# Substitutions in a minibinder against exodeoxyribonuclease 7 small subunit

The target is exodeoxyribonuclease 7 small subunit from *Rickettsia africae*.

Target sequence: MTNTKTLEANISFEEALKELEEIVKKIDKGQESLETAVNSFERGILLKNHCEKKLKEARLKIEKITKLADSTVVLEEMEV

Starting binder sequence: SKLSREERRALLIEFMSINDELYKKGYLDESDARDLAKRIIKPMRKINDKEELKEAVKKAIEEVVEKYKKRLNQ

Modelled complex:
Amino acid sequence: MTNTKTLEANISFEEALKELEEIVKKIDKGQESLETAVNSFERGILLKNHCEKKLKEARLKIEKITKLADSTVVLEEMEV
Amino acid sequence: SKLSREERRALLIEFMSINDELYKKGYLDESDARDLAKRIIKPMRKINDKEELKEAVKKAIEEVVEKYKKRLNQ
């Protein structure tokens, strides 16, 4: 199996979401061969996972900022 | 009930998520994952009723999982 399930790591959330939406629309139209639709389906999985990863990363950054906004002095624990 | 285009697209994404989760958990190899994708796409093209489509895909998932169970029992 070659690199049919790989995705460039530097693609942005917005780019990935846009491409996922395009893939979903294309499969919904049903004008592609079954094999092409399956390949698009597989790429859609990679794009969906990338979007989820970016959302998780953003959520973790928000949690870190929230801990810094706490008026207590617990900054030292964030380094460990 | 008859599916809107938005509903069809949301279901497709949900089916992608199920396929991937089964693959990540080891219930599907790459060949099985492609087989399940075909078994999802085919009814998507033919069925416009929400409950019929979900039932057809549920049966496809059950069949692929049963195939996995048979491999475990060998």

All structures are models, and each call on whether binding rises, falls or holds is computed rather than measured.

## Step 1: M16V/R34Y/K42I

M16V/R34Y/K42I gives a large predicted loss against the starting design, which remains the incumbent. Originally, binder Met16 in helix 1 lies against target Phe41, Gly44 and Ile45. In helix 2, binder Arg34 forms salt bridges with target Glu35 and Glu42, hydrogen-bonds to Asn39 and rests on Val38, while binder Lys42 touches target Leu34. The variant cannot be placed reliably on the target, and the loss cannot be assigned to any one substitution.

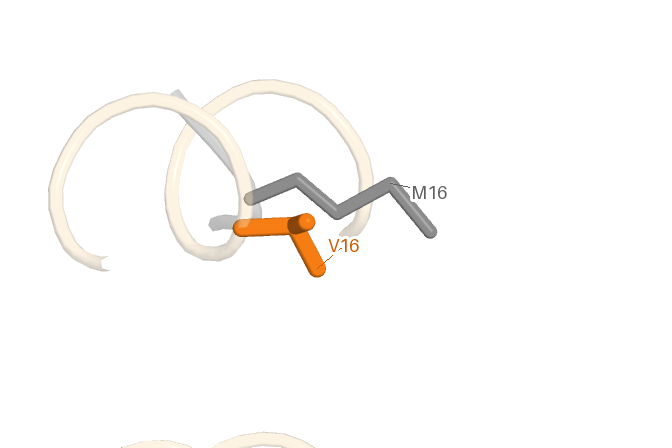
M16V with the old binder overlaid on the new pose, old side chain gray and new orange; target residues, otherwise blue, are too distant to be drawn. Only one of the repeated predictions is pictured each time, with dashes for its possible hydrogen bonds; the text follows the consensus of the predictions, so the two can differ.

## Step 2: M16A/R39L/K50P

With M16A/R39L/K50P, predicted affinity decreases sharply, and the incumbent stays. No dependable binding mode emerges. Of these binder positions, only Met16 has steady target contacts in the incumbent, and alanine would leave much of the patch around target Phe41 uncovered. However, proline at position 50 could disturb binder helix 3, and removing the charge of Arg39 in helix 2 could also affect the fold.

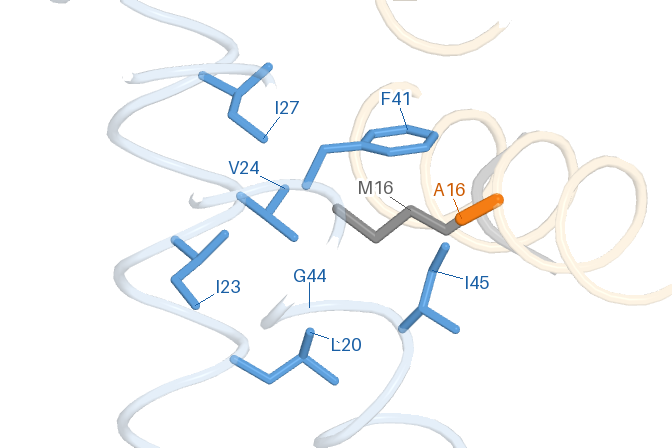
M16A with target Leu20, Ile23, Val24, Ile27, Phe41, Gly44 and Ile45.

## Step 3: R34N

R34N alone is predicted to be strongly deleterious and is dropped. The binder's placement again becomes uncertain. Asparagine can hydrogen-bond, but it lacks the charge and reach that let arginine engage target Glu35 and Glu42. Binder Arg34 therefore probably anchors helix 2, and its removal may also contribute to the loss in step 1.

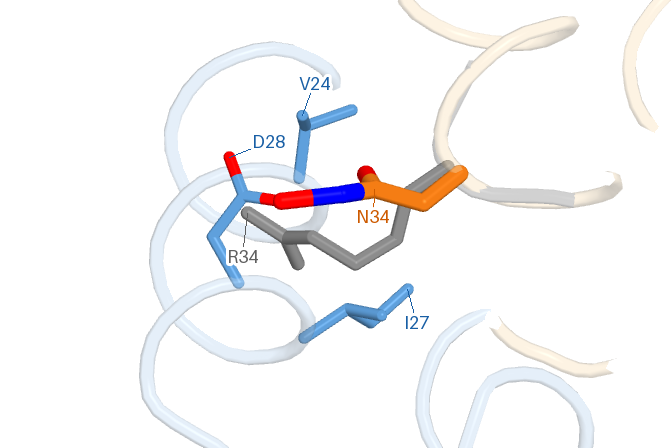
R34N with the old binder overlaid on the new pose, showing target Val24, Ile27 and Asp28.

## Step 4: N19H/K38A

N19H/K38A ranks slightly higher and becomes the incumbent. In helix 1, binder His19 keeps asparagine's contact with target Phe41 and also reaches Ile45. In helix 2, binder Ala38 still touches target Leu34 but gives up lysine's contact with Val38 and salt bridge with Glu35. Elsewhere, binder Ile41 picks up target Ile27, and binder Arg34 loses its packing against target Glu42. Wider hydrophobic coverage may offset the lost salt bridge, though this step does not separate the two substitutions.

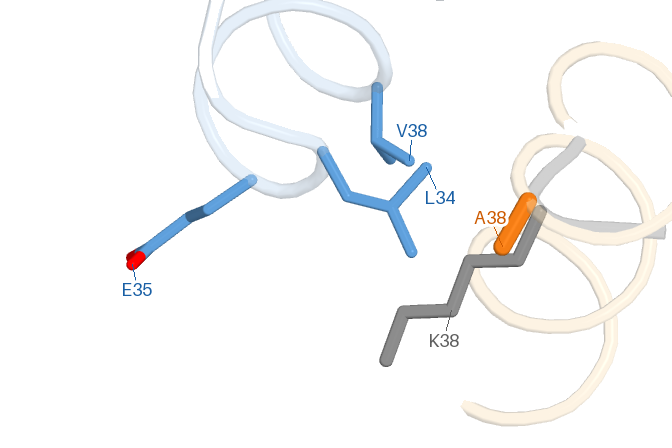
K38A with target Leu34, Glu35 and Val38.

## Step 5: M16Y/I41Y

Predicted binding is greatly reduced by M16Y/I41Y, so neither substitution is kept. In the incumbent, binder Ile41 in helix 2 nestles among target Ile27, Leu34, Ala37, Val38 and Phe41, and binder Met16 meets the same Phe41. The variant has no trustworthy bound arrangement. Tyrosine's bulky ring and polar hydroxyl plausibly fit poorly in this hydrophobic core, at either position or both.

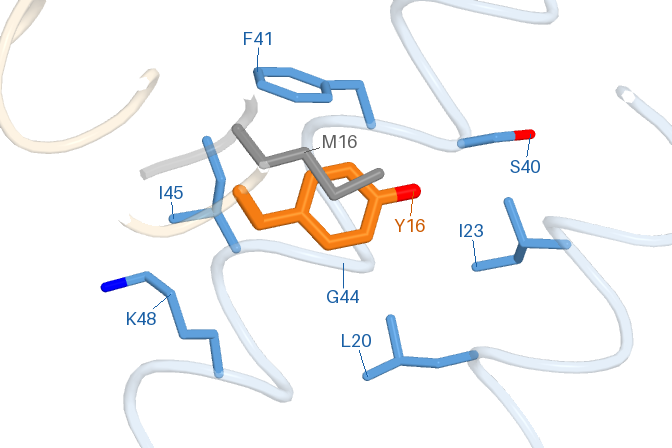
M16Y with target residues including Leu20, Ile23, Phe41, Gly44 and Ile45.

## Step 6: H19N/E30D/E66A

H19N/E30D/E66A is predicted to be neutral, and the incumbent stands. Binder Asn19 contacts target Phe41 and Ile45 just as histidine does, so reaching Ile45 does not require a ring. Shortening binder Glu30 in helix 2 removes a salt bridge with target Lys5, while position 66 in helix 3 has no lasting target contact either way. Binder Arg34 regains its packing against target Glu42, but binder Ile41 and Arg45 lose target Ile27 and Gly30, respectively.

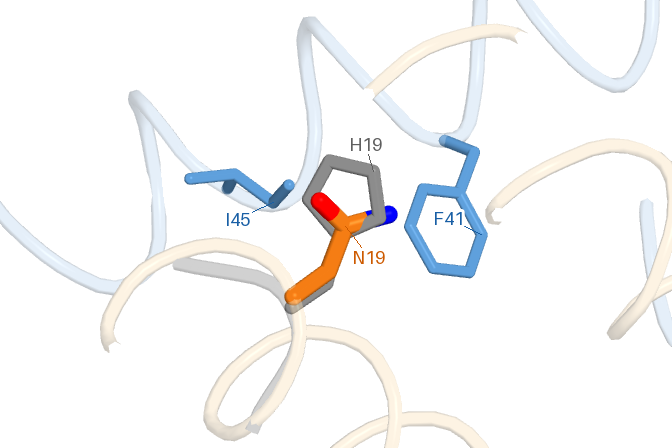
H19N with target Phe41 and Ile45.

## Step 7: K24E/A38K

K24E/A38K leaves predicted binding essentially unchanged and is not carried forward. Binder Lys38 recovers its contact with target Val38 and salt bridge with Glu35, while binder Glu24 in helix 1 loses lysine's marginal contact with target Asn49. Binder Ser17 gains a hydrogen bond to target Lys48, and binder Arg9 loses its contact with target Lys25 and salt bridge with Asp28. In this combination, restoring the charge pair at position 38 brings no net benefit.

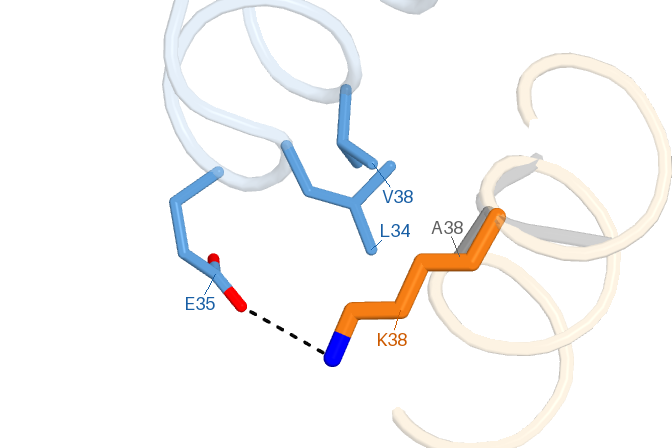
A38K with target Leu34, Glu35 and Val38.

## Step 8: H19N/K42L/K67E

H19N/K42L/K67E ranks about level with the incumbent, which is retained. Binder Asn19 again meets target Phe41 and Ile45, and binder Leu42 takes over lysine's contact with target Leu34. Position 67 in binder helix 3 stays out of the interface. Binder Arg34 settles against target Glu42, but binder Glu30 also approaches that acidic residue, and binder Arg9 loses its salt bridge with target Asp28. Small opposing effects may cancel.

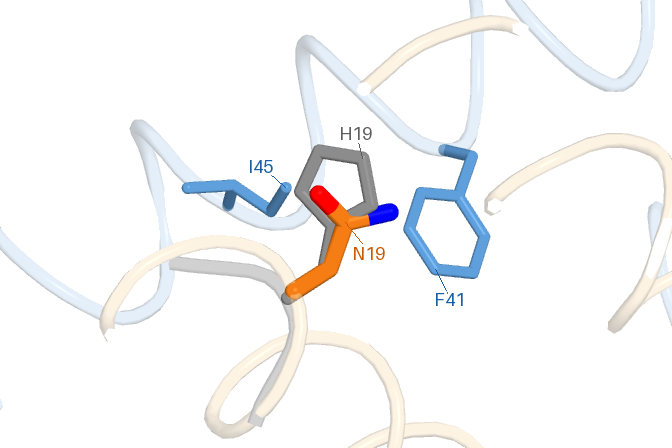
H19N beside target Phe41 and Ile45.

## Step 9: E30D

On its own, E30D gives a probable predicted loss and is set aside. The shorter aspartate in binder helix 2 no longer pairs with target Lys5. Binder Arg9 also loses its packing against target Lys25 and its salt bridge with Asp28. Weaker charge pairing could explain the result, but the evidence is tentative, since E30D is also part of the neutral combination in step 6.

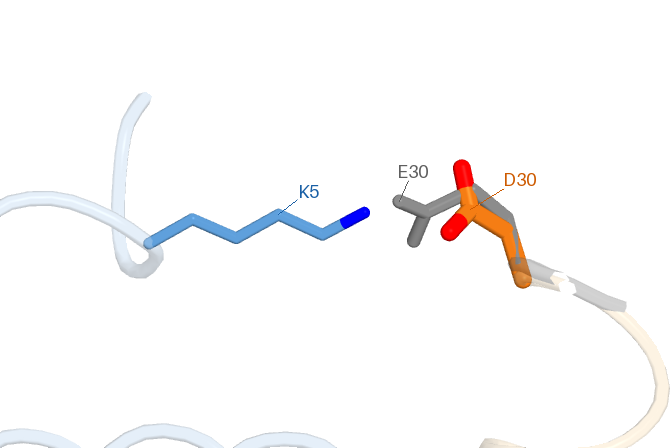
E30D with target Lys5.

## Step 10: K42L

Predicted affinity increases slightly with K42L, making this variant the incumbent. Both the old and new side chains in binder helix 2 touch target Leu34, so the contacts alone do not explain the gain. Leucine may simply be a better hydrophobic partner than lysine. The accompanying substitutions in step 8 may mask this small benefit.

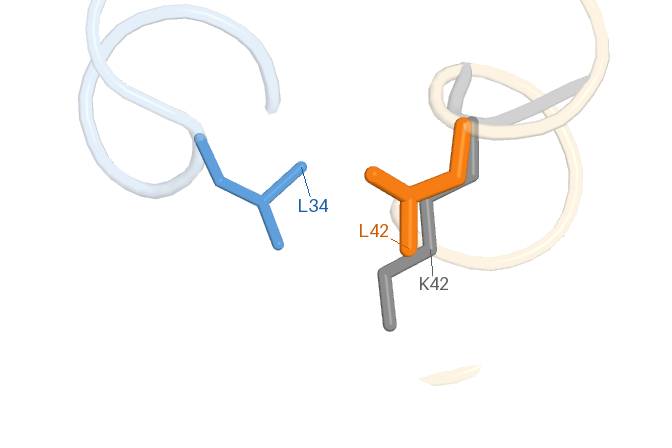
K42L with target Leu34.

## Step 11: K24E

K24E by itself is predicted to be neutral, leaving the incumbent in place. Binder Lys24 only grazes target Asn49, and glutamate makes no persistent contact. Binder Glu30 moves near the like-charged target Glu42 without an evident cost. Together with step 7, this suggests that the charge at peripheral position 24 matters little.

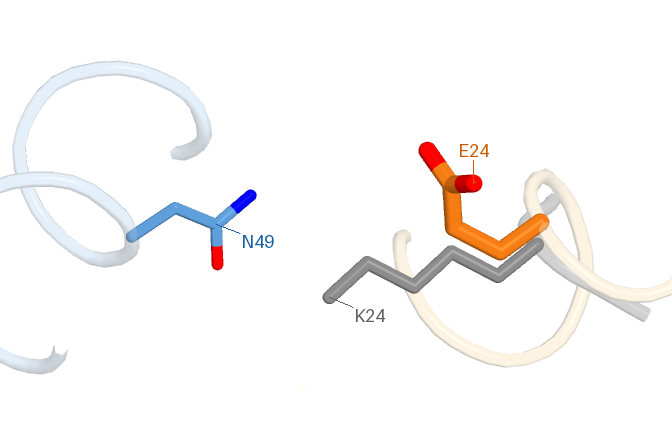
K24E with target Asn49.

## Step 12: R5Y/R9E/E30Q

R5Y/R9E/E30Q yields a clear predicted gain and becomes the incumbent. In helix 1, binder Arg5 only brushes target Asp28, whereas tyrosine lies against both Lys25 and Asp28. Binder Glu9 keeps the contact with target Val24 and removes a positive charge from beside Lys25, but it gives up arginine's packing against Lys25 and Asp28, loses the Asp28 salt bridge and sits near acidic Glu21.

In helix 2, binder Glu30 has no steady target contact by this stage, and neither does glutamine. Binder Ile13 gains a contact with target Lys48. Tyrosine packing and relief of repulsion at target Lys25 are plausible contributors, but none of these substitutions is tested alone.

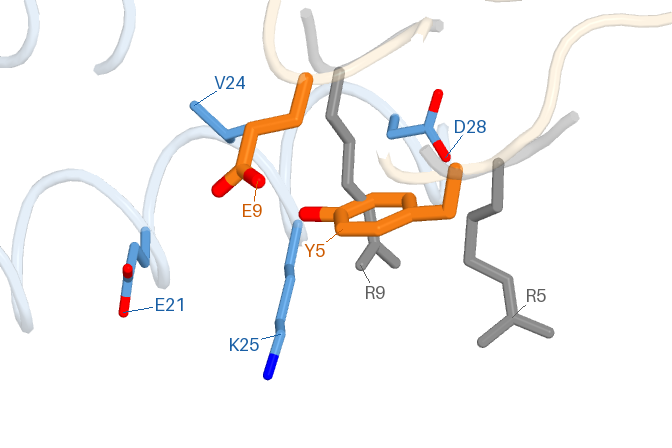
R9E and R5Y with target Glu21, Val24, Lys25 and Asp28.

## Step 13: S17Q

Predicted binding is unchanged by S17Q, so the incumbent keeps serine. Binder Ser17 in helix 1 already touches target Lys48. Glutamine adds a hydrogen bond to that lysine, while binder Ile13 loses contact with it. The trade may be even, particularly as a surface hydrogen bond competes with water.

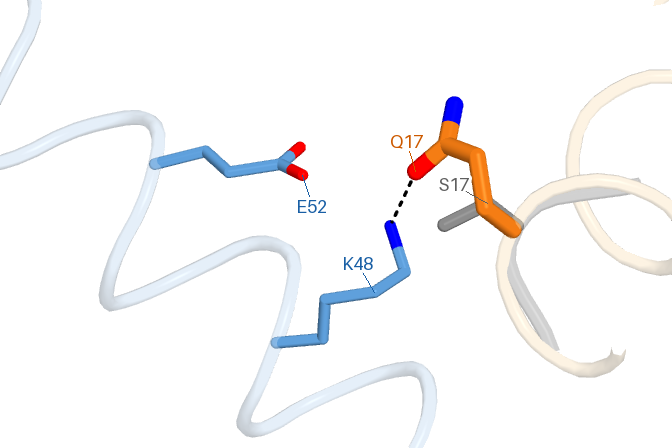
S17Q with target Lys48 and Glu52.

## Step 14: A37L

A37L ranks far lower, and the incumbent is retained. Binder Ala37 in helix 2 sits against target Val38 and Phe41, and leucine additionally reaches Glu42. Binder Met16 gains target Leu20 and Lys48, and binder Ser17 hydrogen-bonds to that lysine. However, binder Tyr5, His19 and Arg34 lose their packing against target Asp28, Phe41 and Glu42, respectively. The larger side chain probably acts as a wedge, creating new contacts while spoiling the overall fit.

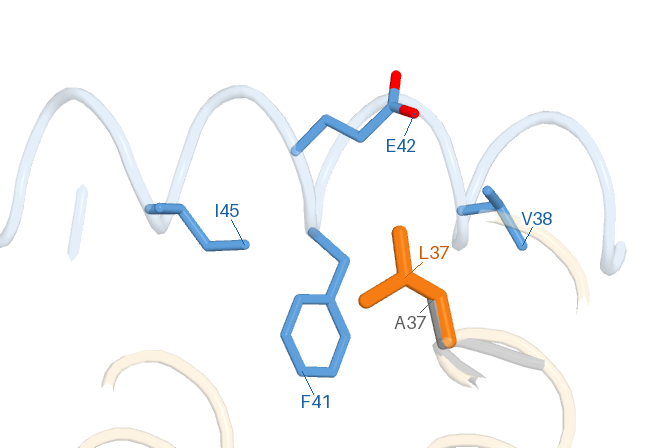
A37L with target Val38, Phe41, Glu42 and Ile45.

## Overall design

The best design is the incumbent from step 12, carrying R5Y/R9E/N19H/E30Q/K38A/K42L. It ranks far higher than the start, and its interface is predicted with confidence.

Final binder sequence: SKLSYEEREALLIEFMSIHDELYKKGYLDQSDARDLAARIILPMRKINDKEELKEAVKKAIEEVVEKYKKRLNQ

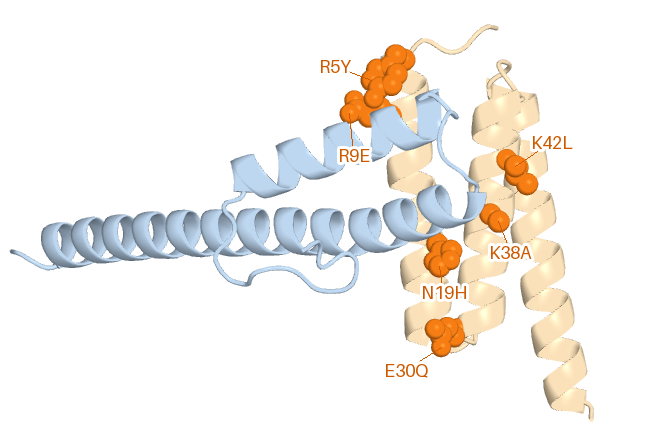
The whole final complex, target pale blue and binder pale orange, with side chains that differ from the start as orange spheres.

## What this target wants from a binder

The predictions favor a closely fitted hydrophobic core, with binder Leu12, Met16, Ala37, Ile40 and Ile41 surrounding target Phe41. Position 37 appears to need a small side chain. Every variant replacing Met16 or Ile41 ranks far lower, although each also carries other substitutions. Binder position 19 accepts histidine or asparagine, and leucine at 42 is slightly preferred over lysine beside target Leu34.

Among polar contacts, the best-supported preference is a long, positive side chain at binder position 34, where arginine engages target Asn39 and Glu42. Binder Arg8, Asp20 and Arg45 pair with target Asp28, Asn49 and the Glu32 backbone, respectively, but their importance is untested. Binder Tyr5, Glu9 and Gln30 are favored as a set.

The predictions argue against adding bulk at binder position 37, swapping Arg34 for a short neutral residue, or placing tyrosines at 16 and 41 together. Extra polar contacts from positions 17 and 38 bring no evident predicted gain in the variants tried, so preserving the core's fit and the arginine anchor takes priority.